Antibody substitutions against a cupin domain-containing protein from Gimesia

The antibody Fv covers a surface of this Gimesia cupin domain-containing protein built from loops, neighbouring strands and a short helical stretch. One loop is rich in basic side chains, while acidic and hydrophobic residues lie elsewhere across the site. All structures and outcomes here are model predictions, untested by experiment.

Target sequence: MDHITRPQEQDEYYFEEGCYILEMSSPDVDPEVSLARARVEPGKRTRFHRLKGTFERYIMLSGTGLVEVGDYEPTEVYPGDVVRIPPDTDQRITNIGEDDLVFLVVCNPHFLRSCYTDSEDLRTSGS

Starting antibody: VH: EVTLKESGPALVKPTQTLTLTCTFSGFSLNKKVISVGWIRQPPGKALEWLANILGKDIKFYNPSLKNRLTISKDTSKNQVVLTMTNMDPVDTATYYCAREYRGSFDVWGQGTMVTVSS VL: DIQMTQSPSSLSASVGDRVTITCLASEDIHGFLAWYQQKPGKAPKLLIYAADKLESGVPSRFSGSGSGTDYTLTISSLQPEDFATYYCQQDVVIYLTFGGGTKVEIK

Predicted structure:
Amino acid sequence: MDHITRPQEQDEYYFEEGCYILEMSSPDVDPEVSLARARVEPGKRTRFHRLKGTFERYIMLSGTGLVEVGDYEPTEVYPGDVVRIPPDTDQRITNIGEDDLVFLVVCNPHFLRSCYTDSEDLRTSGS
Amino acid sequence: EVTLKESGPALVKPTQTLTLTCTFSGFSLNKKVISVGWIRQPPGKALEWLANILGKDIKFYNPSLKNRLTISKDTSKNQVVLTMTNMDPVDTATYYCAREYRGSFDVWGQGTMVTVSS
Amino acid sequence: DIQMTQSPSSLSASVGDRVTITCLASEDIHGFLAWYQQKPGKAPKLLIYAADKLESGVPSRFSGSGSGTDYTLTISSLQPEDFATYYCQQDVVIYLTFGGGTKVEIK
């Protein structure tokens, strides 16, 4: 069924950026837009990263997060909030609540691991 | 050049409140994911993280000391201030402030020794 | 609260030896780990971040490895200036914790 995706909870995996991912799309079928559910455990946070050439949105479903995007002030986000992240922009989200932080991740074009850069490797002193 | 320097009293009596100031230069606390943290080290013992301050008003405290700690900043003076209430001789330590960048403390102050005794 | 257990607590080795220091976390920390060097009377100095990434200006004889709960700092050829105490630190959660330290003594 190419028009219906039924994600299975056992397919959730820990992604290197620091969150659990349940993929809800594939690049072969949905090359223009990807969808995934992200889950961050209480007190935990993702690594700083950026996506080459890829627009990204977090759609907050539950929990309380602290989002860091580029040079913007770190900002608390709540269920119903939408975080827009331009291409090639550093990003990190932290679960500052006591329950799981759950959000949808929407990317255009579809997320590819080859576009992912761990920004921790781009550390500089004195900025 | 990035620098941090701790200042405050060298001697505090039990039950008093300790106030330490970290004066920094060479970076902006309000940009990117740079924060300033405080870490202490009792003589001959391990490092213990106390608190971090990030951005405008985001603060994280060591849960075991949360009720005794307050961290704040004065961006006009490039300062971060740590207050610790109800000091006890077991709190005798060298207190460091350090810049936290993406999970690690990459630049440290020289530390200031605080002795708590009668 | 994530506990970080270092071993050994101290060791003695000769110049040129390969030295290995272990850090064990009480739960999976997914590579969110740093290593620090502290010489007597000095502030700590960052050596390794993100488990295996070398901080700028740190000699290449230092390396980090590991995954899950088990992490290792290796000094491939110990030098006289490496006499110090080494600490690991996790940042997988916002409540940071350090290991108990490993004192390295050079004969």
């Amino acid at each position: 069924m190419d028009h219906i995706t039924r994600p299975q909870e056992q397919d959730e995996y820990y992604f290197e950026e620091g969150c659990y991912i349940l993929e809800m799309s594939s690049p072969d079928v949905d090359p223009e837009v990807s969808l995934a559910r992200a889950r961050v455990e209480p007190g935990k946070r993702t690594r700083f990263h950026r996506l080459k050439g890829t627009f990204e949105r977090y759609i907050m479903l539950s929990g309380t997060g602290l989002v860091e995007v580029g040079d913007y002030e770190p900002t608390e986000v709540y269920p119903g909030d939408v975080v827009r992240i331009p291409p090639d922009t550093d990003q990190r989200i932290t679960n500052i609540g006591e329950d799981d932080l759950v959000f949808l991740v929407v990317c255009n074009p579809h997320f590819l691991r080859s576009c992912y850069t761990d920004s921790e490797d781009l550390r500089t002193s004195g900025s | 050049e990035v620098t941090l320097k701790e200042s405050g009293p060298a001697l505090v009596k039990p039950t008093q409140t300790l106030t330490l100031t970290c004066t920094f230069s060479g970076f902006s606390l309000n940009k990117k994911v740079i924060s300033v943290g405080w870490i202490r080290q009792p003589p001959g013992k391990a490092l213990e993280w106390l608190a971090n301050i990030l951005g405008k008003d985001i603060k994280f405290y060591n849960p075991s000391l949360k009720n005794r700690l307050t961290i704040s900043k004065d961006t006009s003076k490039n300062q971060v201030v740590l207050t610790m209430t109800n000091m006890d001789p077991v709190d005798t330590a060298t207190y460091y402030c350090a810049r936290e960048y993406r999970g690690s403390f990459d630049v440290w102050g020289q530390g200031t020794m605080v002795t708590v005794s009668s | 609260d994530i506990q970080m257990t270092q071993s050994p607590s101290s060791l003695s080795a000769s110049v040129g030896d390969r030295v290995t220091i272990t850090c064990l976390a009480s739960e999976d920390i997914h590579g969110f780990l740093a290593w620090y060097q502290q010489k007597p009377g000095k502030a700590p100095k960052l050596l390794i971040y993100a488990a295996d990434k070398l901080e700028s200006g740190v000699p290449s004889r230092f390396s980090g490895s590991g995954s899950g709960t088990d992490y290792t700092l290796t000094i491939s050829s110990l030098q006289p200036e490496d006499f110090a105490t080494y600490y690991c630190q996790q940042d997988v959660v916002i409540y940071l914790t350090f290991g108990g330290g490993t004192k390295v003594e050079i004969k």

Numbering runs sequentially along each chain, without a standard antibody scheme. Each design is made from and compared with the reference, the best design so far, which at first is the starting antibody.

1. How would you characterise the impact of light-chain p.Gly31Leu on the bound state? It is predicted to be destabilised. Gly31, in CDR-L1, only grazes target Arg47, and the leucine design yields no reliable pose. There may be little room for a side chain here, or the loop may need glycine's backbone freedom. The reference stays.

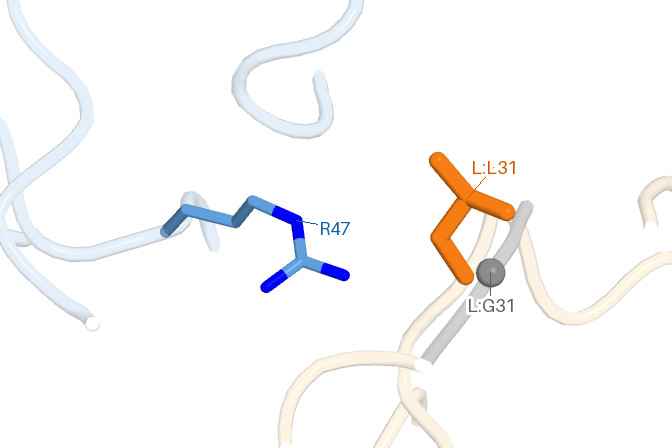
Light-chain p.Gly31Leu is shown near target Arg47, with the old residue gray, the new one orange and the target blue. Throughout, dashed lines are the polar contacts of just the one model drawn; the text goes by what most predictions agree on, which may be fewer bonds.

2. How does heavy-chain p.Gly26Asn/p.Phe60Val stack up against the reference on binding? Far behind it, by prediction. Gly26 in CDR-H1 has only marginal contact with target Gly126 and Ser127, whereas Phe60 in CDR-H2 rests against target Ile96. The new design cannot be placed with confidence. Shrinking the aromatic ring to valine plausibly costs hydrophobic packing, but the pair's effects cannot be separated. Neither substitution is kept.

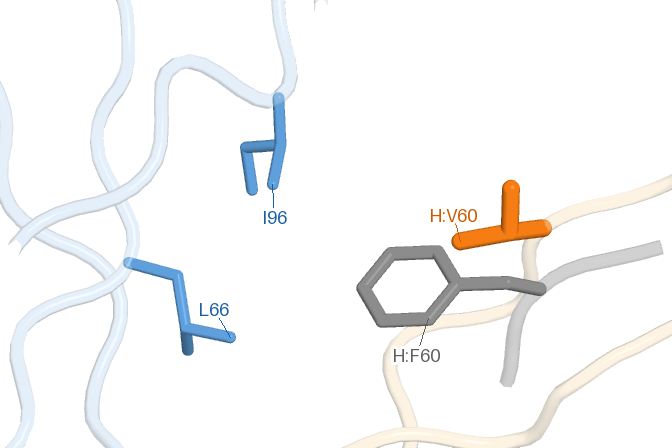
Heavy-chain p.Phe60Val is shown with target Leu66 and Ile96.

3. Is heavy-chain p.Lys32Ser/p.Lys56Gly expected to increase affinity for the target? Yes, an increase is expected. In CDR-H1, Lys32 merely brushes target Gly70, while Ser32 settles against target Glu68 and hydrogen-bonds to the backbone of target Tyr72 through both its hydroxyl and its own backbone. In CDR-H2, replacing Lys56 gives up a backbone hydrogen bond to target Glu73. The serine seems the likelier contributor, though this design alone cannot show it. Both substitutions enter the reference.

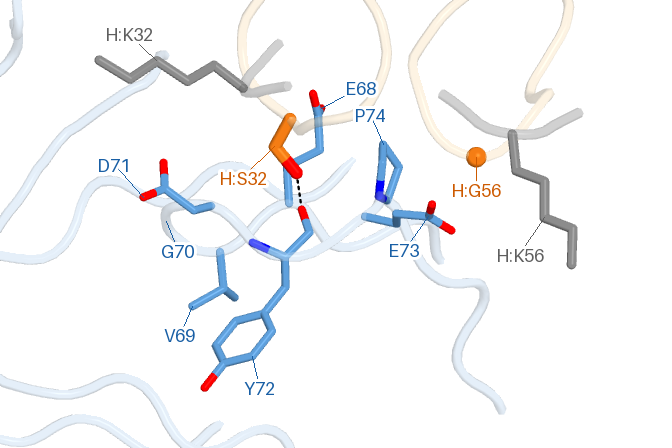
Heavy-chain p.Lys32Ser/p.Lys56Gly is shown along the target segment from Glu68 to Pro74.

4. Which direction does predicted binding move with heavy-chain p.Ser32Lys? Sharply downward. Lysine leans on target Asp71, losing serine's contacts with target Glu68 and Tyr72. A new contact between heavy-chain Tyr101 and target Gly126 does not compensate. This reversal isolates position 32 and suggests that a short hydrogen-bonding side chain suits it better than a long positive one, despite the acidic neighbours. Ser32 stays.

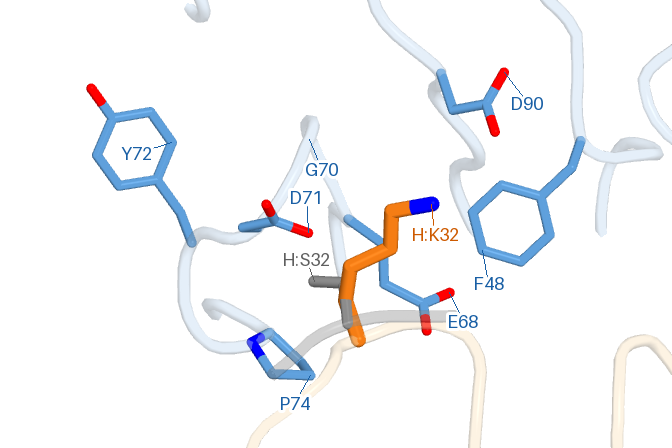
Heavy-chain p.Ser32Lys is shown among target residues including Glu68, Asp71 and Tyr72.

5. Does heavy-chain p.Gly26Tyr bind less well than the reference? No, it is predicted to bind about as well. Neither glycine nor tyrosine holds a lasting target contact at this CDR-H1 position, so the ring probably sits outside the interface. The reference keeps Gly26.

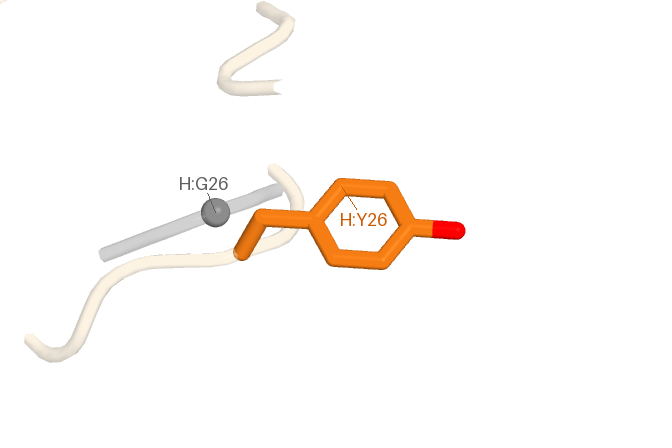
Heavy-chain p.Gly26Tyr is shown with no target residue near enough to draw.

6. What does heavy-chain p.Gly103Ser do to the bound state? It stabilises the modelled complex. Gly103 in CDR-H3 only skims target Arg45 and Arg92. Serine hydrogen-bonds to target Glu120, in the helical stretch, through its backbone and its hydroxyl, a natural donor for a carboxylate. Heavy-chain Ser32 and Arg102 gain hydrogen bonds to target Gly70 and Arg92 respectively, and light-chain Lys53 meets target Glu120. These gains apparently outweigh a lost salt bridge between heavy-chain Asp106 and target Arg123. Ser103 is carried forward.

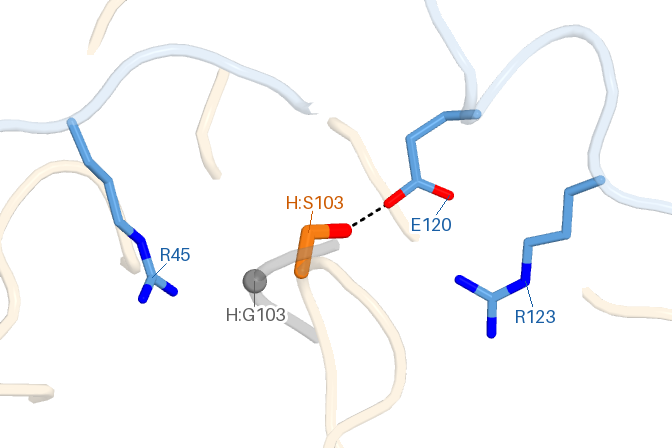
Heavy-chain p.Gly103Ser is shown with target Arg45, Glu120 and Arg123.

7. How does heavy-chain p.Arg102Ser/light-chain p.Ser56Thr compare with the reference? Predicted binding is roughly level. In CDR-H3, Ser102 retains packing against target Phe48 and Glu120 and a backbone hydrogen bond to target Arg92. It loses arginine's salt bridge to target Asp90 and hydrogen bond to target Ser119, but also removes a positive charge beside target Arg50, so the effects may cancel. In CDR-L2, Thr56 loses only faint contacts. Neither substitution is adopted.

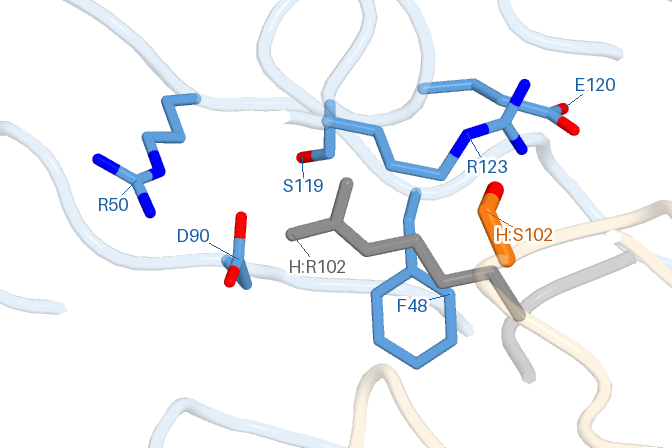
Heavy-chain p.Arg102Ser is shown among target residues including Phe48, Arg50, Asp90 and Glu120.

8. Should heavy-chain p.Arg102Thr/light-chain p.Val93Pro raise affinity? No; a decrease is expected. Thr102 loses the salt bridge to target Asp90 but hydrogen-bonds to target Arg45, Arg92 and Glu120. In CDR-L3, Val93 lies against target Gly43 and Lys44, whereas proline contacts target Arg45 instead. Heavy-chain Ser103 and light-chain Gly31 lose backbone hydrogen bonds to the target. Rigid proline may distort its loop, but either substitution could be responsible. The reference stands.

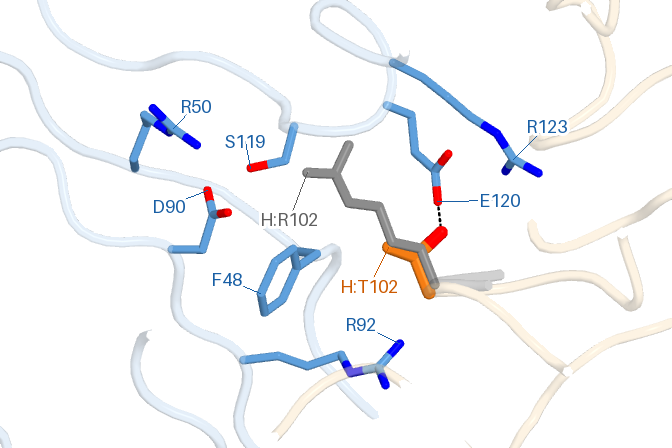
Heavy-chain p.Arg102Thr is shown among target residues including Phe48, Asp90, Arg92 and Glu120.

9. Which way does binding move with heavy-chain p.Val33Gly? Upward, in the prediction. Val33 in CDR-H1 rests on target Phe48; glycine trades that contact for a backbone hydrogen bond to target Glu68. Neighbouring Ser32 exchanges its bond to target Gly70 for bonds to the backbone of target Val69 and Tyr72, and heavy-chain Ile58 reaches target Glu76. Removing the branched side chain probably lets the loop lie closer. This design becomes the reference.

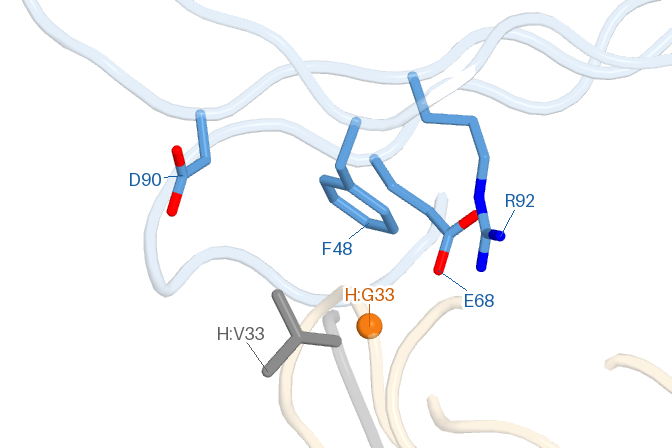
Heavy-chain p.Val33Gly is shown with target Phe48, Glu68, Asp90 and Arg92.

10. Does light-chain p.Ser56Lys bind more weakly than the reference? No, computed binding is about the same. Ser56 in CDR-L2 scarcely reaches target Ser125, and lysine finds no stable partner, consistent with a peripheral position. Heavy-chain Ser103 loses its backbone hydrogen bond to target Glu120 without evident cost. Ser56 remains.

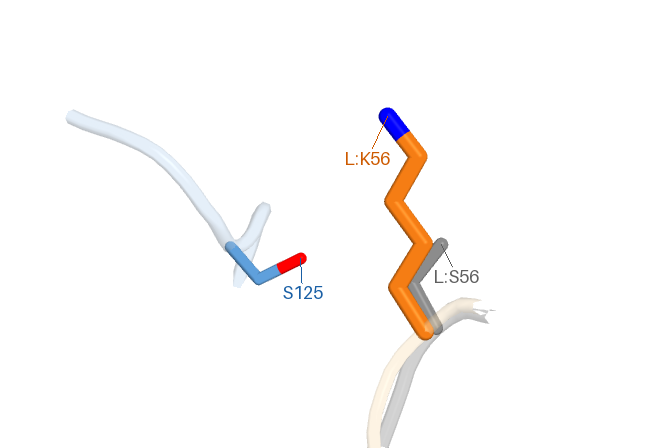
Light-chain p.Ser56Lys is shown near target Ser125.

11. How does light-chain p.His30Leu/p.Gly31Arg affect the bound state? It is predicted to be strongly destabilised. Leu30 still rests against target Tyr14, but both CDR-L1 positions lose their backbone hydrogen bonds to target Arg47. Heavy-chain contacts with target Glu120 also thin out. Arg31 brings bulk and positive charge toward a target arginine, a plausible cause, although its share is not isolated. Both substitutions are dropped.

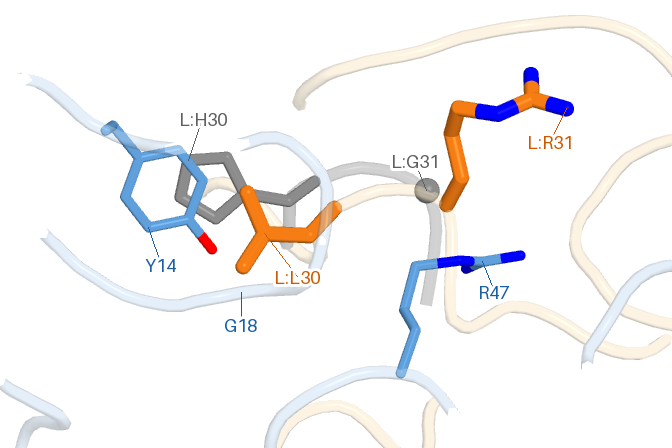
Light-chain p.His30Leu/p.Gly31Arg is shown with target Tyr14, Gly18 and Arg47.

12. Where does light-chain p.His30Val stand against the reference? Behind it in predicted binding. Like histidine, valine touches target Tyr14 and makes a backbone hydrogen bond to target Arg47, and light-chain Ala50 even gains contact with target Glu120. The contacts do not explain the decline. His30 is retained.

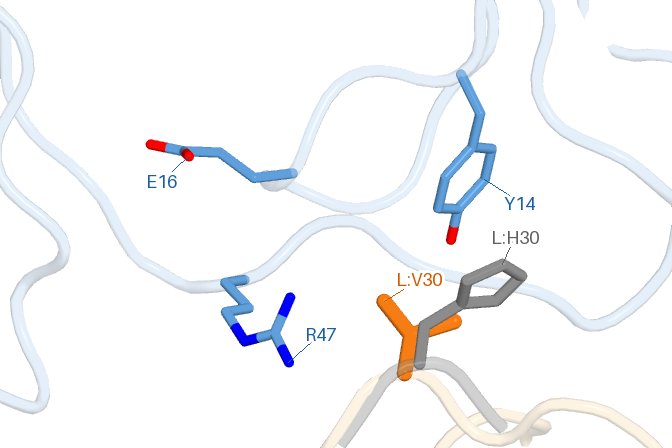
Light-chain p.His30Val is shown with target Tyr14, Glu16 and Arg47.

13. Is heavy-chain p.Arg102Thr/light-chain p.Phe32Trp expected to increase affinity? No; a large decrease is expected. Thr102 again forms hydrogen bonds but lacks the salt bridge to target Asp90. In CDR-L1, Trp32 keeps phenylalanine's contacts with target Thr46 and Arg47 and extends to Arg45. Meanwhile, heavy-chain Ser32 loses its bonds to target Tyr72. The larger ring may shift how the antibody sits, though threonine could also contribute. The reference is unchanged.

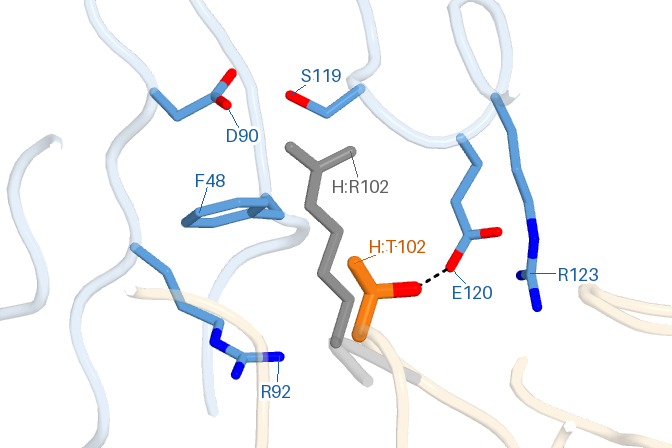
Heavy-chain p.Arg102Thr is shown among target residues including Phe48, Asp90, Ser119 and Glu120.

14. Where does predicted binding go with heavy-chain p.Asp106Arg/light-chain p.Phe32Glu? Steeply downward. Glu32 forms a salt bridge with target Arg47 but gives up the ring's packing against target Thr46. In CDR-H3, Asp106 lightly touches target Arg123, while Arg106 holds no lasting contact. Heavy-chain Arg102 and Ser103 also lose backbone hydrogen bonds to target Arg92 and Glu120. Whichever substitution does the damage, the new salt bridge does not offset it, and neither is kept.

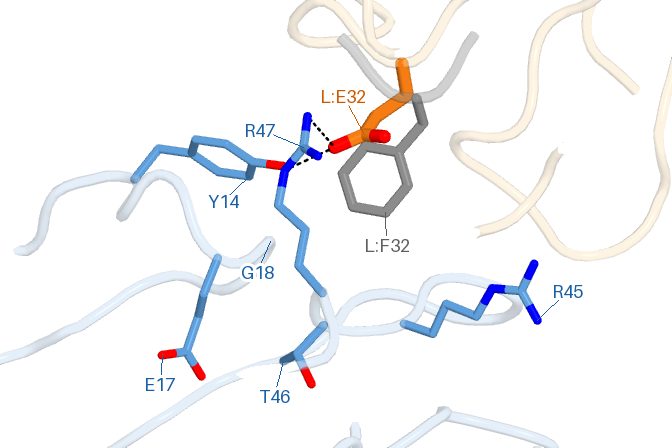
Light-chain p.Phe32Glu is shown among target residues including Glu17, Thr46 and Arg47.

15. Does heavy-chain p.Ser103Gly bind less well than the reference? Yes, less well by prediction. Glycine loses the hydrogen bonds to target Glu120, and neighbouring Arg102 loses those to target Arg92 and Ser119. Together with design 6, this suggests that serine both engages the glutamate and helps position CDR-H3. Ser103 stays.

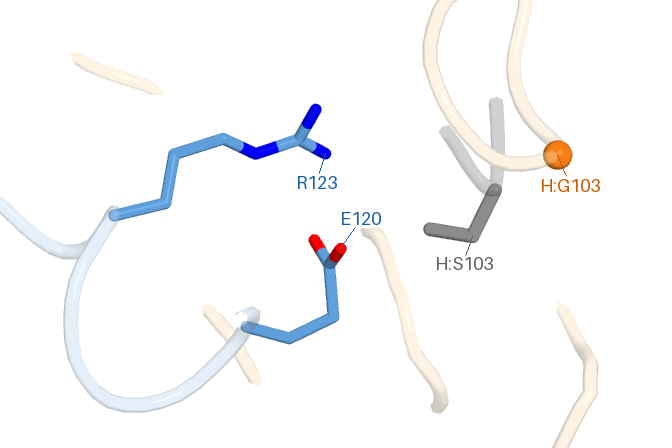
Heavy-chain p.Ser103Gly is shown with target Glu120 and Arg123.

The best overall is design 9, which carries heavy-chain p.Lys32Ser/p.Val33Gly/p.Lys56Gly/p.Gly103Ser and the starting light chain. Its interface is modelled with confidence, and it is predicted to bind far better than the starting antibody.

Final sequence: VH: EVTLKESGPALVKPTQTLTLTCTFSGFSLNKSGISVGWIRQPPGKALEWLANILGGDIKFYNPSLKNRLTISKDTSKNQVVLTMTNMDPVDTATYYCAREYRSSFDVWGQGTMVTVSS VL: DIQMTQSPSSLSASVGDRVTITCLASEDIHGFLAWYQQKPGKAPKLLIYAADKLESGVPSRFSGSGSGTDYTLTISSLQPEDFATYYCQQDVVIYLTFGGGTKVEIK

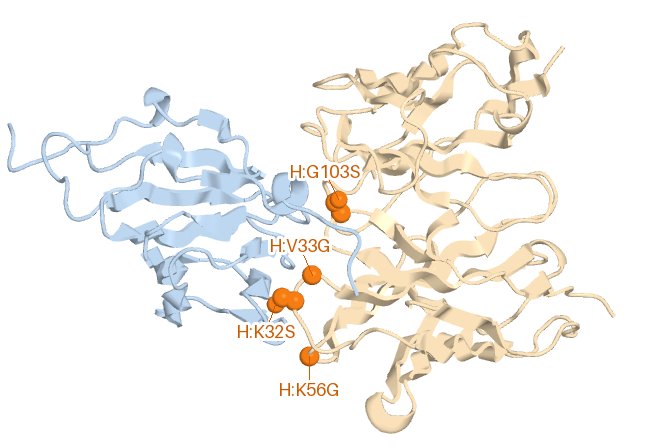
The whole final complex is shown with the target pale blue, the antibody pale orange and side chains that differ from the start as orange spheres.

Against this target, the predictions favor small heavy-chain residues that allow close hydrogen bonding: serine at 32 for the backbone around target Tyr72, glycine at 33 for target Glu68, and serine at 103 for target Glu120. Each is supported by a single substitution, whereas Gly56 is never tested alone. Heavy-chain Ile58, Phe60 and Tyr101 supply packing against target Leu66, Ile96 and Arg123 respectively. Heavy-chain position 102 appears to accept arginine or serine, while both paired designs containing threonine fall behind.

On the light chain, the predictions favor keeping His30 against target Tyr14 and Gly31 beside target Arg47. Evidence from paired substitutions, which is less certain, also favors the ring of Phe32 and the compact hydrophobic side chain of Val93 along the target's basic loop.

The predictions argue against lysine at heavy-chain 32, bulk at light-chain 31 and, more tentatively, shrinking heavy-chain Phe60. Opposite charge alone is a poor guide to a substitution here, and the peripheral positions, heavy-chain 26 and light-chain 56, show no gain from those tried.